# Antibody Fv substitutions against the KH domain of GTPase Era

Target, the KH type-2 domain of GTPase Era from Xanthomonas oryzae pv. oryzae: VREQLMRQLGEELPYATTVEIERFAEDGALLRIGAVIWVEREGQKAIVIGKGGTRLKEIGGKARLQMERLFGAKVFLETWVRVRE

Starting Fv, numbered sequentially along each chain, with its residues marked VH or VL and the target's left unmarked: VH: QVQLLESGGKLVKPGGSLRLSCAASGFTFSRYPMIWIRQAPGKGLEWISYIDDDGSITIYADSLMGRFTISRDNAKNSLYLQMNSLRTEDTAVYYCARPGGPGDWGGNINAPLDHWGQGTLVTVSS VL: DIVMTQSPLSLPVTPGEPASISCRSSQSLEDDYDRDYLEWYLQKPGQSPQLLIYLLDIRFSGVPDRFSGSGSGTDFTLKISRVEAEDAGVYYCMQNLIFPRTFGGGTKVEIK

Structure prediction before any mutation:
């Protein structure tokens, strides 16, 4: 399950990044999933987030729909972009 | 428990400057972006500025006309708003707010404002 | 900028009765992935605002289930199924689709 979630989110990213699932919980009929997108440099962070957060919304939205199809359940997907040290 | 506490609001003459602070505690401040929102007396809420978790991205409402600067010091768990060339229209209660979700896992630019400070009153008057 | 328009401006409600608040946006808040970026906040008298609902219909942690959000596109509704005295205050919708984030003008809920 965790591996499938990381693959779905990773497929939406523009280049090689590391994805970690830090939260997976049921809240009634909703699946709440929290993921960290690790990038190597601050410039990559800005690209993944995009102007006004629009790229991050797009990445999360695509991944969420695929996760909903995979699990047959409504999904709330939270994503954070962090720079690796 | 998450706490946000604004300070620095006072009476200032038009054209003056003032720096607001927001002290954060009870969460990992450096994992959250921060937002300033203001509310003129008897009026609604106005978003005014955003700063991301490491300070590298800032966004301002056009209505500020470049007069305000948002900044943060993650070592001091503090958010700031430097206000210059103040006008009577800037009279408001100023709130800091945290875009985040449940738990202390962090926030992002698209998260809802899950915690707000108590506000600090700025009055700009002759 | 996206203009958010709320109605009614004032809403007197008898305790135990339902309440319904409308919010309209000047453009769609829906992204290409069937999400509506609409949030609801409550400002109780003398307090700062507090988050009630985000992403249209997701209740924030600790918010009672008598609060529900609905709508799509440009038309949104907050419902309180049985109003309690503690629900008095000004309710604001906010769009979180694009910058600047913009709020509705507020709806004052008064307990009769």
């Amino acid at each position: 399950v965790r591996e499938q979630l990381m693959r779905q989110l990773g497929e939406e990213l523009p280049y090689a990044t590391t994805v970690e699932i830090e939260r997976f919980a049921e809240d009634g009929a909703l699946l709440r999933i929290g993921a960290v997108i690790w990038v190597e440099r601050e410039g990559q962070k800005a690209i993944v987030i995009g102007k006004g957060g629009t790229r991050l919304k797009e990445i999360g939205g695509k991944a969420r729909l695929q996760m909903e199809r995979l699990f047959g359940a409504k999904v709330f997907l939270e994503t954070w972009v962090r720079v690796r040290e | 428990q998450v706490q946000l506490l604004e300070s620095g609001g006072k009476l200032v003459k038009p054209g003056g400057s003032l720096r607001l602070s927001c002290a954060a505690s009870g969460f990992t401040f450096s994992r959250y972006p921060m937002i300033w929102i203001r509310q003129a007396p008897g009026k609604g809420l106005e978003w005014i500025s955003y700063i991301d978790d490491d300070g590298s991205i800032t966004i301002y409402a056009d209505s500020l006309m470049g007069r305000f600067t948002i900044s943060r010091d993650n070592a001091k768990n503090s958010l700031y708003l430097q206000m210059n060339s103040l006008r009577t229209e800037d009279t408001a209660v100023y709130y800091c707010a945290r875009p985040g979700g449940p738990g202390d896992w962090g926030g992002n630019i698209n998260a809802p404002l899950d915690h707000w400070g108590q506000g600090t009153l700025v009055t700009v008057s002759s | 900028d996206i203009v958010m328009t709320q109605s009614p401006l004032s809403l007197p409600v008898t305790p135990g009765e339902p309440a319904s608040i409308s919010c309209r946006s000047s453009q769609s808040l829906e992204d290409d992935y069937d999400r509506d970026y609409l949030e609801w906040y409550l400002q109780k008298p003398g307090q700062s605002p507090q988050l009630l609902i985000y992403l249209l219909d997701i209740r924030f942690s600790g918010v009672p289930d008598r609060f529900s959000g609905s709508g799509s596109g440009t038309d949104f509704t907050l419902k309180i199924s049985r109003v309690e005295a503690e629900d008095a205050g000004v309710y604001y919708c906010m769009q979180n689709l694009i910058f600047p984030r913009t709020f509705g003008g507020g709806t004052k809920v008064e307990i009769k």

All structures and binding outcomes here are computed, and none has been tested experimentally.

## VH W105F + VH N110G + VL F99L

Q: VH Trp105 packs against the target's Glu22, Arg23 and Trp80, VH Asn110 contacts Gly53 and Lys57, and VL Phe99 rests on Gly52. What happens when all three shrink?

A: Predicted binding is far weaker, so the starting design remains the parent, the best so far. No reliable pose emerges, leaving the cause unresolved.

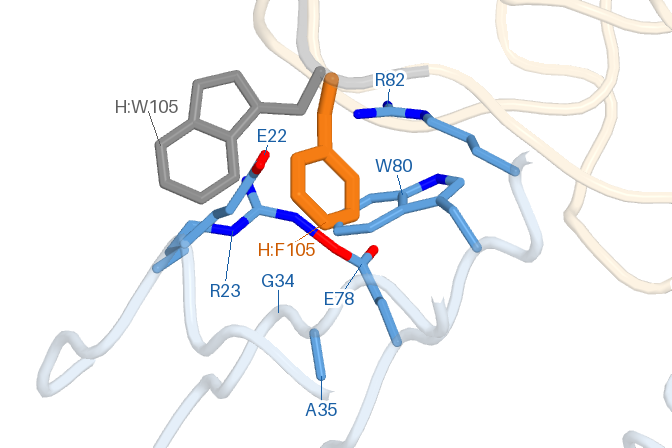
VH W105F on the parent's pose near Glu22, Arg23 and Trp80, with the old side chain gray, the new orange and the target blue. Here and below, any dashes link polar atoms that lie close in one sampled model; the text goes by what most predictions agree on, which may be fewer bonds.

## VL R35Q + VL Y37W

Q: VL Arg35 lies against the similarly charged Arg64, and VL Tyr37 against Lys57. How do a neutral amide and a larger ring fare?

A: The candidate comes out ahead in the prediction and becomes the parent. VL Gln35 only grazes Arg64, while VL Trp37 packs on Lys57. Reduced repulsion and a broader aromatic face could both contribute.

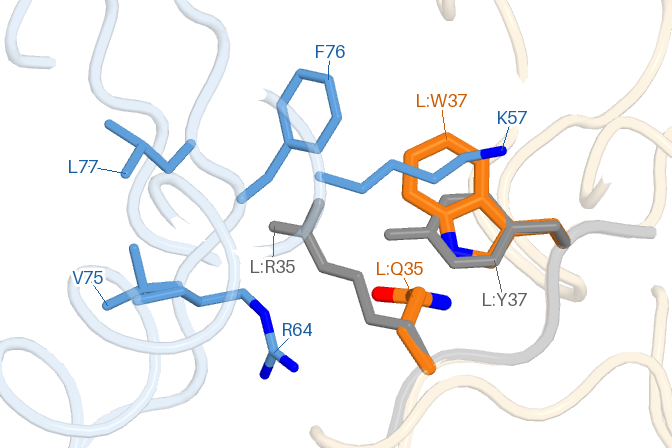
VL R35Q + VL Y37W beside Lys57 and Arg64.

## VH P102W + VH G107F + VL W37Q

Q: VH Pro102 brushes Arg23, VH Gly107 brushes Trp80, and VL Trp37 covers Lys57. What follows from adding two aromatics and removing one?

A: Computed binding drops sharply, with no dependable pose. The bulky rings may distort CDR-H3, or Lys57 may need its aromatic partner.

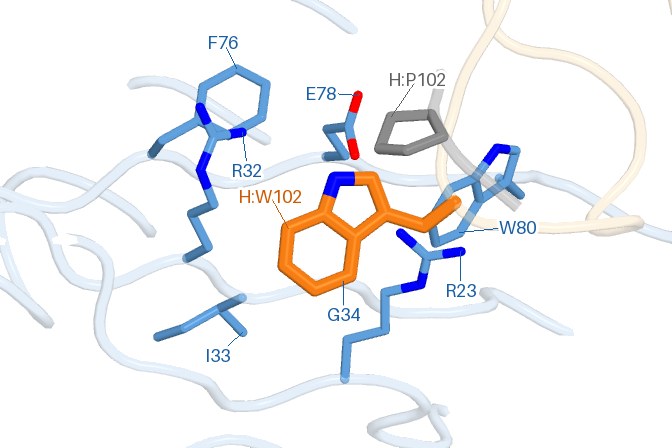
VH P102W on the parent's pose near Arg23, Phe76 and Trp80.

## VH D54E + VH I59L + VH G101A

Q: VH Asp54 forms a salt bridge with Lys45 near Glu42, while VH Ile59 and VH Gly101 skim Gly52 and Glu78. Do these conservative substitutions matter?

A: They are predicted to be tolerated, and the parent stays. VH Glu54 keeps the bridge and packs on Glu42, while the other two remain peripheral.

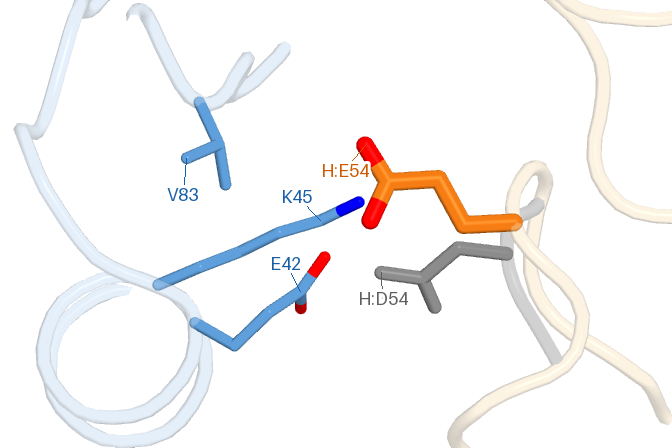
VH D54E beside Glu42 and Lys45.

## VH N110G + VL Y33N + VL L97V

Q: VH Asn110 hydrogen-bonds to the Gly53 backbone, VL Tyr33 packs on Glu58, Gly61, Lys62 and Leu65, and the VL Leu97 backbone bonds to Lys57. How do smaller residues compare?

A: The set is predicted to be severely damaging, and no trustworthy pose results. Losing the amide's hydrogen bond or the ring's broad helix contact could be responsible.

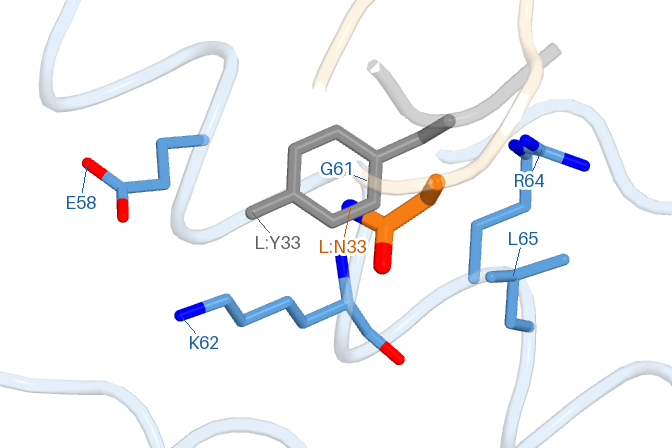
VL Y33N near Glu58, Gly61, Lys62 and Leu65.

## VH R31Q + VH G106F

Q: VH Arg31 sits against Arg82, another positive charge, and VH Gly106 makes a backbone hydrogen bond to Trp80. What do glutamine and phenylalanine bring?

A: Predicted binding is weaker. VH Gln31 loses steady contact, and VH Phe106 packs on Arg82 but gives up the Trp80 bond. Despite new packing elsewhere in CDR-H3, the loop may need glycine to approach this strand properly.

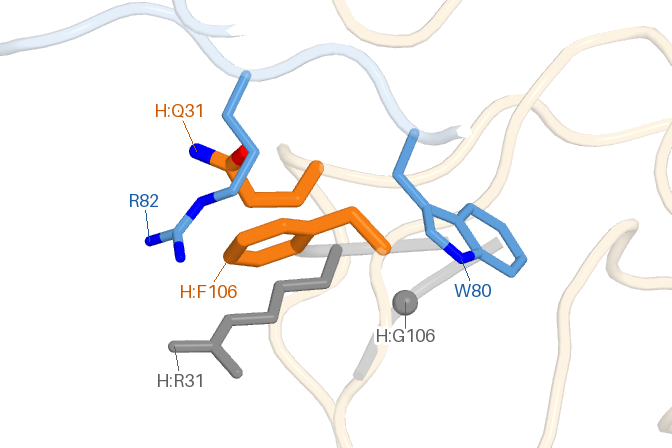
VH G106F + VH R31Q near Trp80 and Arg82.

## VH W105R + VH N108H + VL Y33F

Q: VH Trp105 contacts Glu22, Arg23, Trp80 and Arg82, VH Asn108 touches Leu56 and bonds to the Thr79 backbone, and VL Tyr33 lies along the helix at Gly61. Which way does the prediction move?

A: Computed binding goes down. VH Arg105 pairs with Glu22 but brings positive charge to Arg23, and VH His108 gains Trp80 packing but loses the Thr79 bond. Either trade could cost, whereas VL Phe33 keeps its contacts.

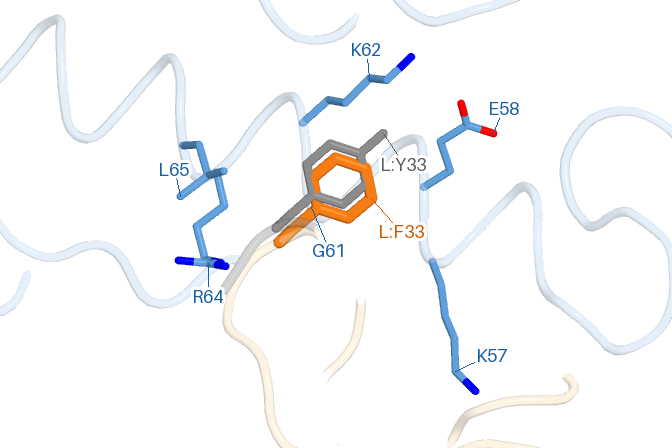
VL Y33F beside Glu58, Gly61, Lys62 and Leu65.

## VH W105D + VL Y33F + VL R59Y

Q: VH Trp105 lies against Glu22, Arg23 and Trp80, VL Tyr33 against the helix, and VL Arg59 just reaches Arg32. How does this more acidic candidate do?

A: It is predicted to be advantageous, and all three substitutions pass into the new parent. VH Asp105 forms a salt bridge with Arg23, retaining Trp80 packing and the backbone bond to Arg82. VL Phe33 keeps its contacts, and VL Tyr59 stays marginal. The charge pair is a plausible, though unisolated, explanation.

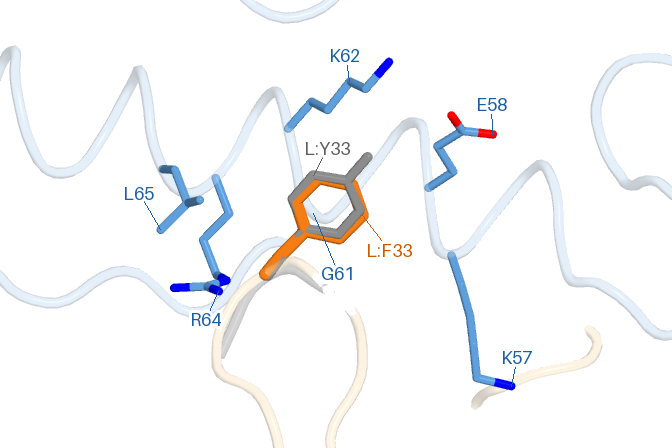
VL Y33F with Lys57, Glu58, Gly61, Lys62, Arg64 and Leu65.

## VL F33Y + VL F99Y

Q: VL Phe33 covers the helix from Glu58 to Leu65, and VL Phe99 rests on Gly52. Does giving each a hydroxyl matter?

A: Predicted binding is essentially unchanged, and the parent is kept. Both rings hold their contacts, though VH Asn110 loses hold of Lys57. The rings seem to matter more than the hydroxyls.

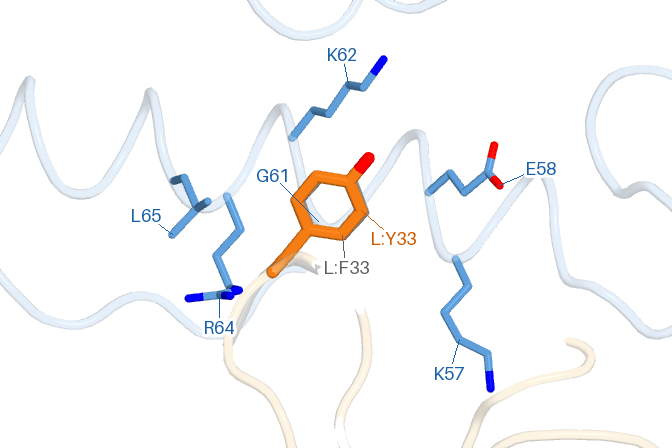
VL F33Y beside Glu58, Gly61, Lys62 and Leu65.

## VH D105W + VL L56A + VL L97F

Q: VH Asp105 pairs with Arg23, VL Leu56 has no lasting contact, and the VL Leu97 backbone bonds to Lys57. How does this candidate compare?

A: It comes out behind in the prediction. VH Trp105 packs on Arg23, Gly34 and Trp80, but the salt bridge and Arg82 bond disappear, as does VH Asn110's bond to Lys57. The VL positions behave as before, pointing toward the lost aspartate.

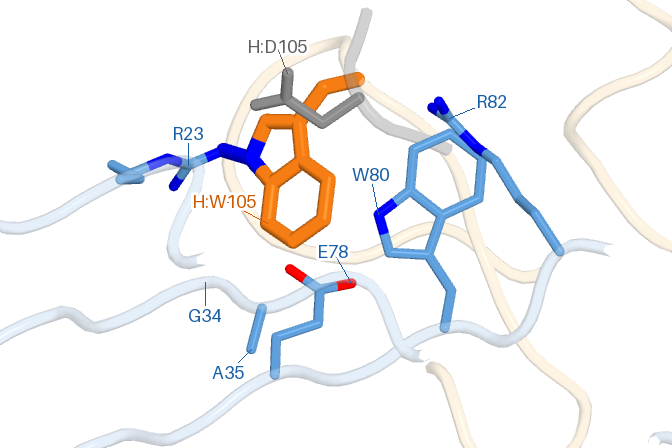
VH D105W near Arg23, Gly34, Trp80 and Arg82.

## VH D52S + VL Y59F + VL F99L

Q: VH Asp52 is one of three acids pairing with Lys45, VL Tyr59 grazes Arg32, and VL Phe99 packs on Gly52. What does trimming each do?

A: Computed binding goes down. VH Ser52 loses Lys45, VL Leu99 scarcely reaches Gly52, and VL Phe59 remains peripheral. The missing charge and the missing flat ring are both plausible causes.

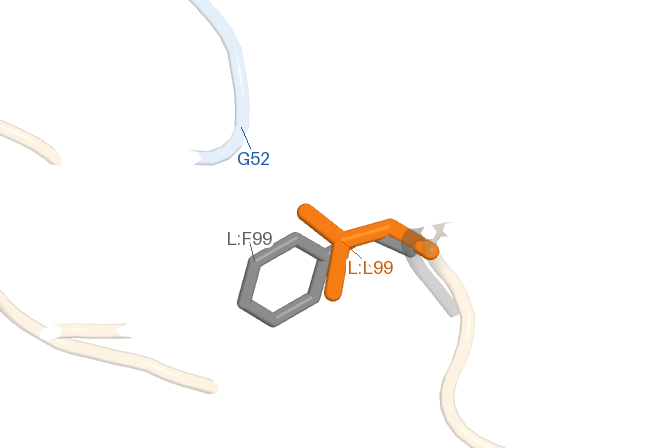
VL F99L beside Gly52.

## VH D52E + VH N110D + VL Y59W

Q: VH Asp52 pairs with Lys45, VH Asn110 hydrogen-bonds to Lys57 and the Gly53 backbone, and VL Tyr59 skims Arg32. What comes of a longer acid, an extra acid and a larger ring?

A: Predicted binding is much weaker. VH Glu52 keeps its bridge, and VL Trp59 drifts out of contact. VH Asp110 gains a salt bridge to Lys57 but loses the Gly53 bond, perhaps because aspartate lacks asparagine's hydrogen-bond donor.

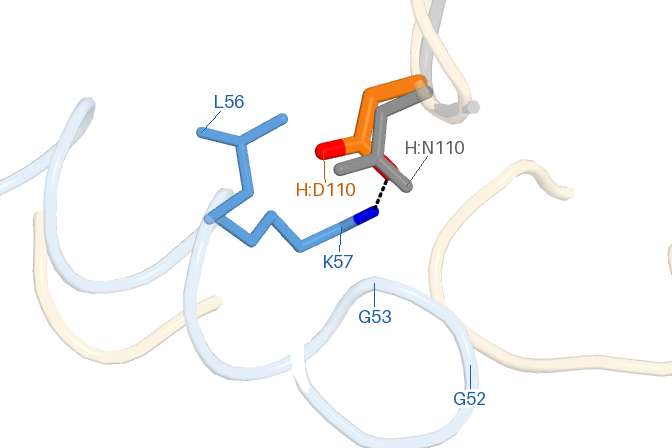
VH N110D near Gly53 and Lys57.

## VH I59L + VH G101Y

Q: VH Ile59 and VH Gly101 make only glancing contact with Gly52 and Glu78. How do an isomer and a large ring fare?

A: The pair is predicted to be damaging. VH Tyr101 packs on Phe76 and Glu78, but VH Asp105 loses its Trp80 packing and cedes the Arg23 bridge to VH Asp104, which also nears the negative Glu78. Since VH I59L was tolerated earlier, the tyrosine probably displaces the loop.

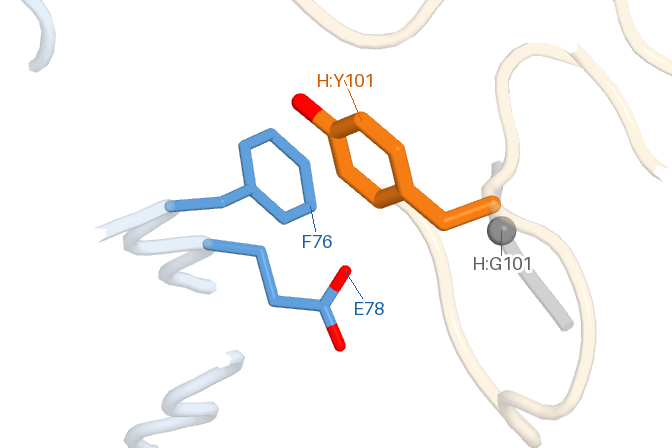
VH G101Y beside Phe76 and Glu78.

## VH D105Q + VH G106V + VL W37Q

Q: VH Asp105 pairs with Arg23, VH Gly106 bonds to Trp80, and VL Trp37 packs on Lys57. What do two glutamines and a valine do?

A: The candidate falls far behind in the prediction, without a credible pose. A charge, a flexible glycine and an aromatic face vanish together, so no single cause can be identified.

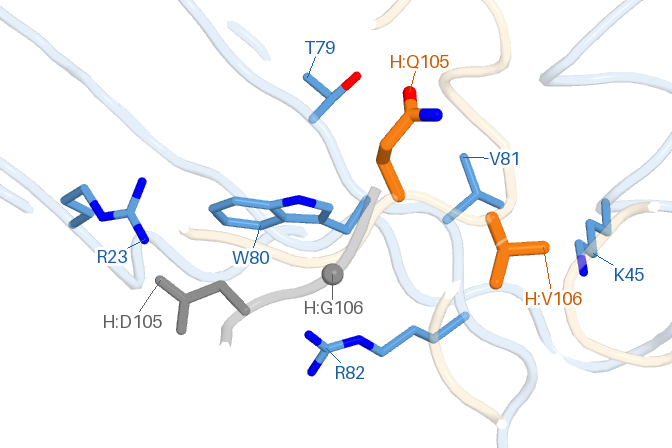
VH D105Q + VH G106V on the parent's pose near Arg23, Trp80 and Arg82.

## VH Y32F + VL L97F

Q: VH Tyr32 has no regular target contact, and VL Leu97 bonds to Lys57 through its backbone. What does phenylalanine do at each?

A: Computed binding holds level, and the parent stays. VH Phe32 remains out of contact and VL Phe97 keeps the bond, probably because it does not involve the side chain.

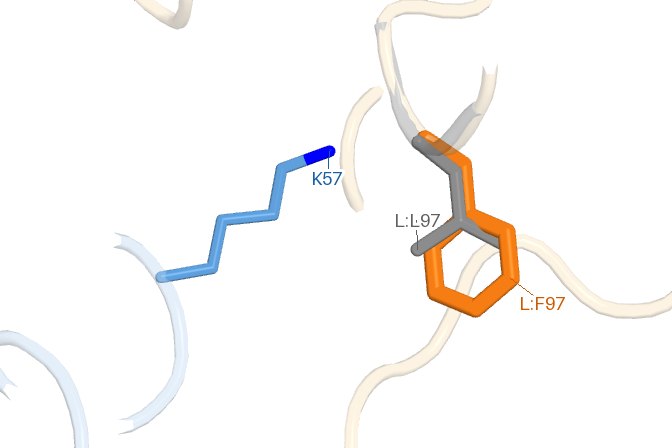
VL L97F beside Lys57.

## VL F33I + VL Q35Y

Q: VL Phe33 packs along the helix and makes a backbone bond to Arg64, which VL Gln35 also touches. What if the ring moves from position 33 to 35?

A: Predicted binding is weaker. VL Tyr35 hydrogen-bonds to Arg64 and VL Asp34 gains a salt bridge there, but VL Ile33 loses Glu58 packing and the backbone bond. A branched side chain seems to cover this helix less well.

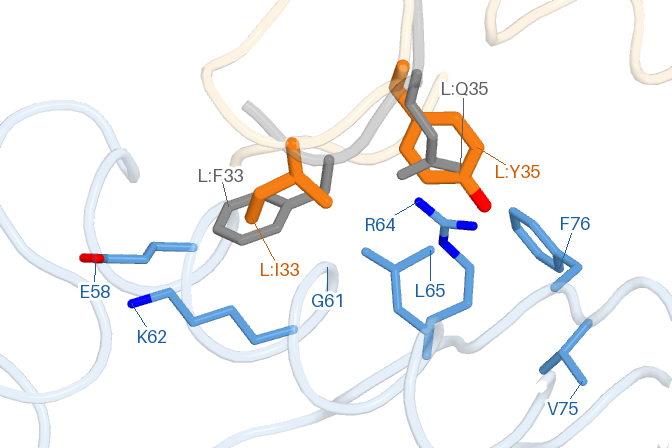
VL F33I + VL Q35Y near Glu58, Gly61, Arg64 and Leu65.

## VH D53E + VH G103E + VH D105R

Q: VH Asp53 pairs with Lys45, VH Gly103 brushes Arg23, and VH Asp105 bridges to Arg23. How does rearranging the charges work out?

A: It is predicted to be tolerated, leaving the parent in place. VH Glu103 takes over the Arg23 bridge, plausibly compensating for VH Arg105, which retains the Trp80 and Arg82 contacts. VH Glu53 keeps Lys45, although VH Asp54 loses it.

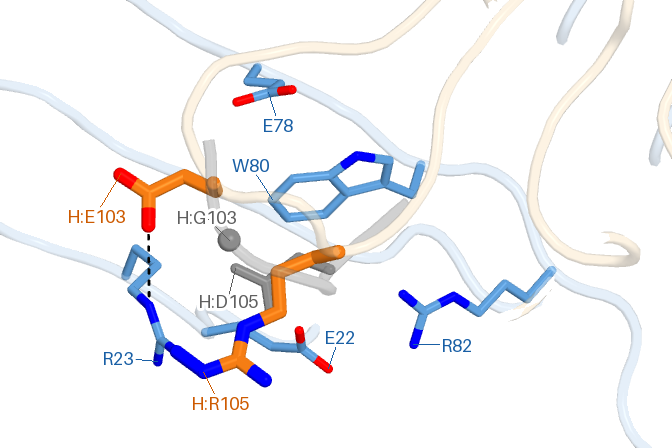
VH D105R + VH G103E near Arg23, Trp80 and Arg82.

## VH D54E + VL L55K

Q: VH Asp54 pairs with Lys45 near Glu42, and VL Leu55 packs on Phe76. How do glutamate and lysine compare?

A: Computed binding goes down. VH Glu54 loses its bridge, and VL Lys55 keeps Phe76 and bonds to the Leu77 backbone, while VL Tyr54 loses its bond to Arg32. As VH D54E was tolerated before, placing a charge against hydrophobic Phe76 is the likelier cause.

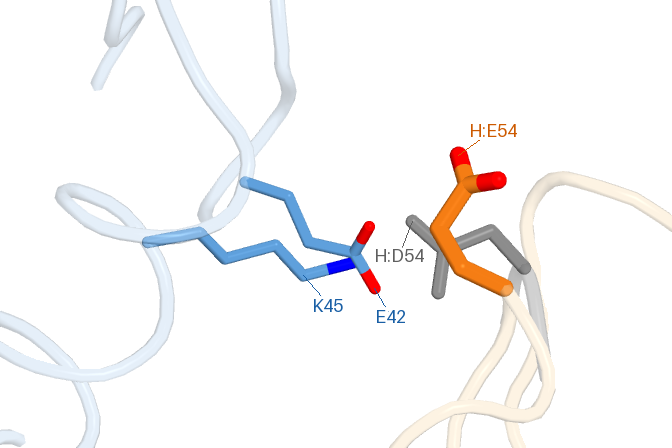
VH D54E near Glu42 and Lys45.

## What this target wants from a binder

The best design carries VH W105D + VL Y33F + VL R35Q + VL Y37W + VL R59Y, and its predicted binding is far stronger than the starting Fv's.

Final sequence: VH: QVQLLESGGKLVKPGGSLRLSCAASGFTFSRYPMIWIRQAPGKGLEWISYIDDDGSITIYADSLMGRFTISRDNAKNSLYLQMNSLRTEDTAVYYCARPGGPGDDGGNINAPLDHWGQGTLVTVSS VL: DIVMTQSPLSLPVTPGEPASISCRSSQSLEDDFDQDWLEWYLQKPGQSPQLLIYLLDIYFSGVPDRFSGSGSGTDFTLKISRVEAEDAGVYYCMQNLIFPRTFGGGTKVEIK

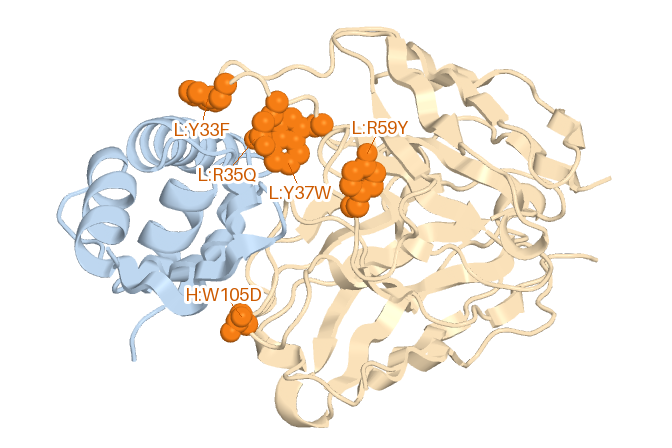
The final complex, with the target pale blue, the binder pale orange and substituted side chains as orange spheres.

The predictions favor acids facing the target's basic residues: VH 52 to 54 around Lys45, and VH Asp105 at Arg23, a role VH Glu103 can apparently share. They favor keeping VH Asn108 and VH Asn110 for hydrogen bonds to the Thr79 and Gly53 backbones, and VH Gly106 beside Trp80.

On the light chain, they favor aromatics at VL 33 along the helix, VL 37 against Lys57 and VL 99 over Gly52, with neutral VL Gln35 by Arg64 and hydrophobic VL Leu55 on Phe76.

They disfavor bulky replacements at VH 101, 102, 106 and 107, and trading backbone hydrogen bonds for extra packing or salt bridges. Because every candidate combines substitutions, these preferences for individual positions remain inferences.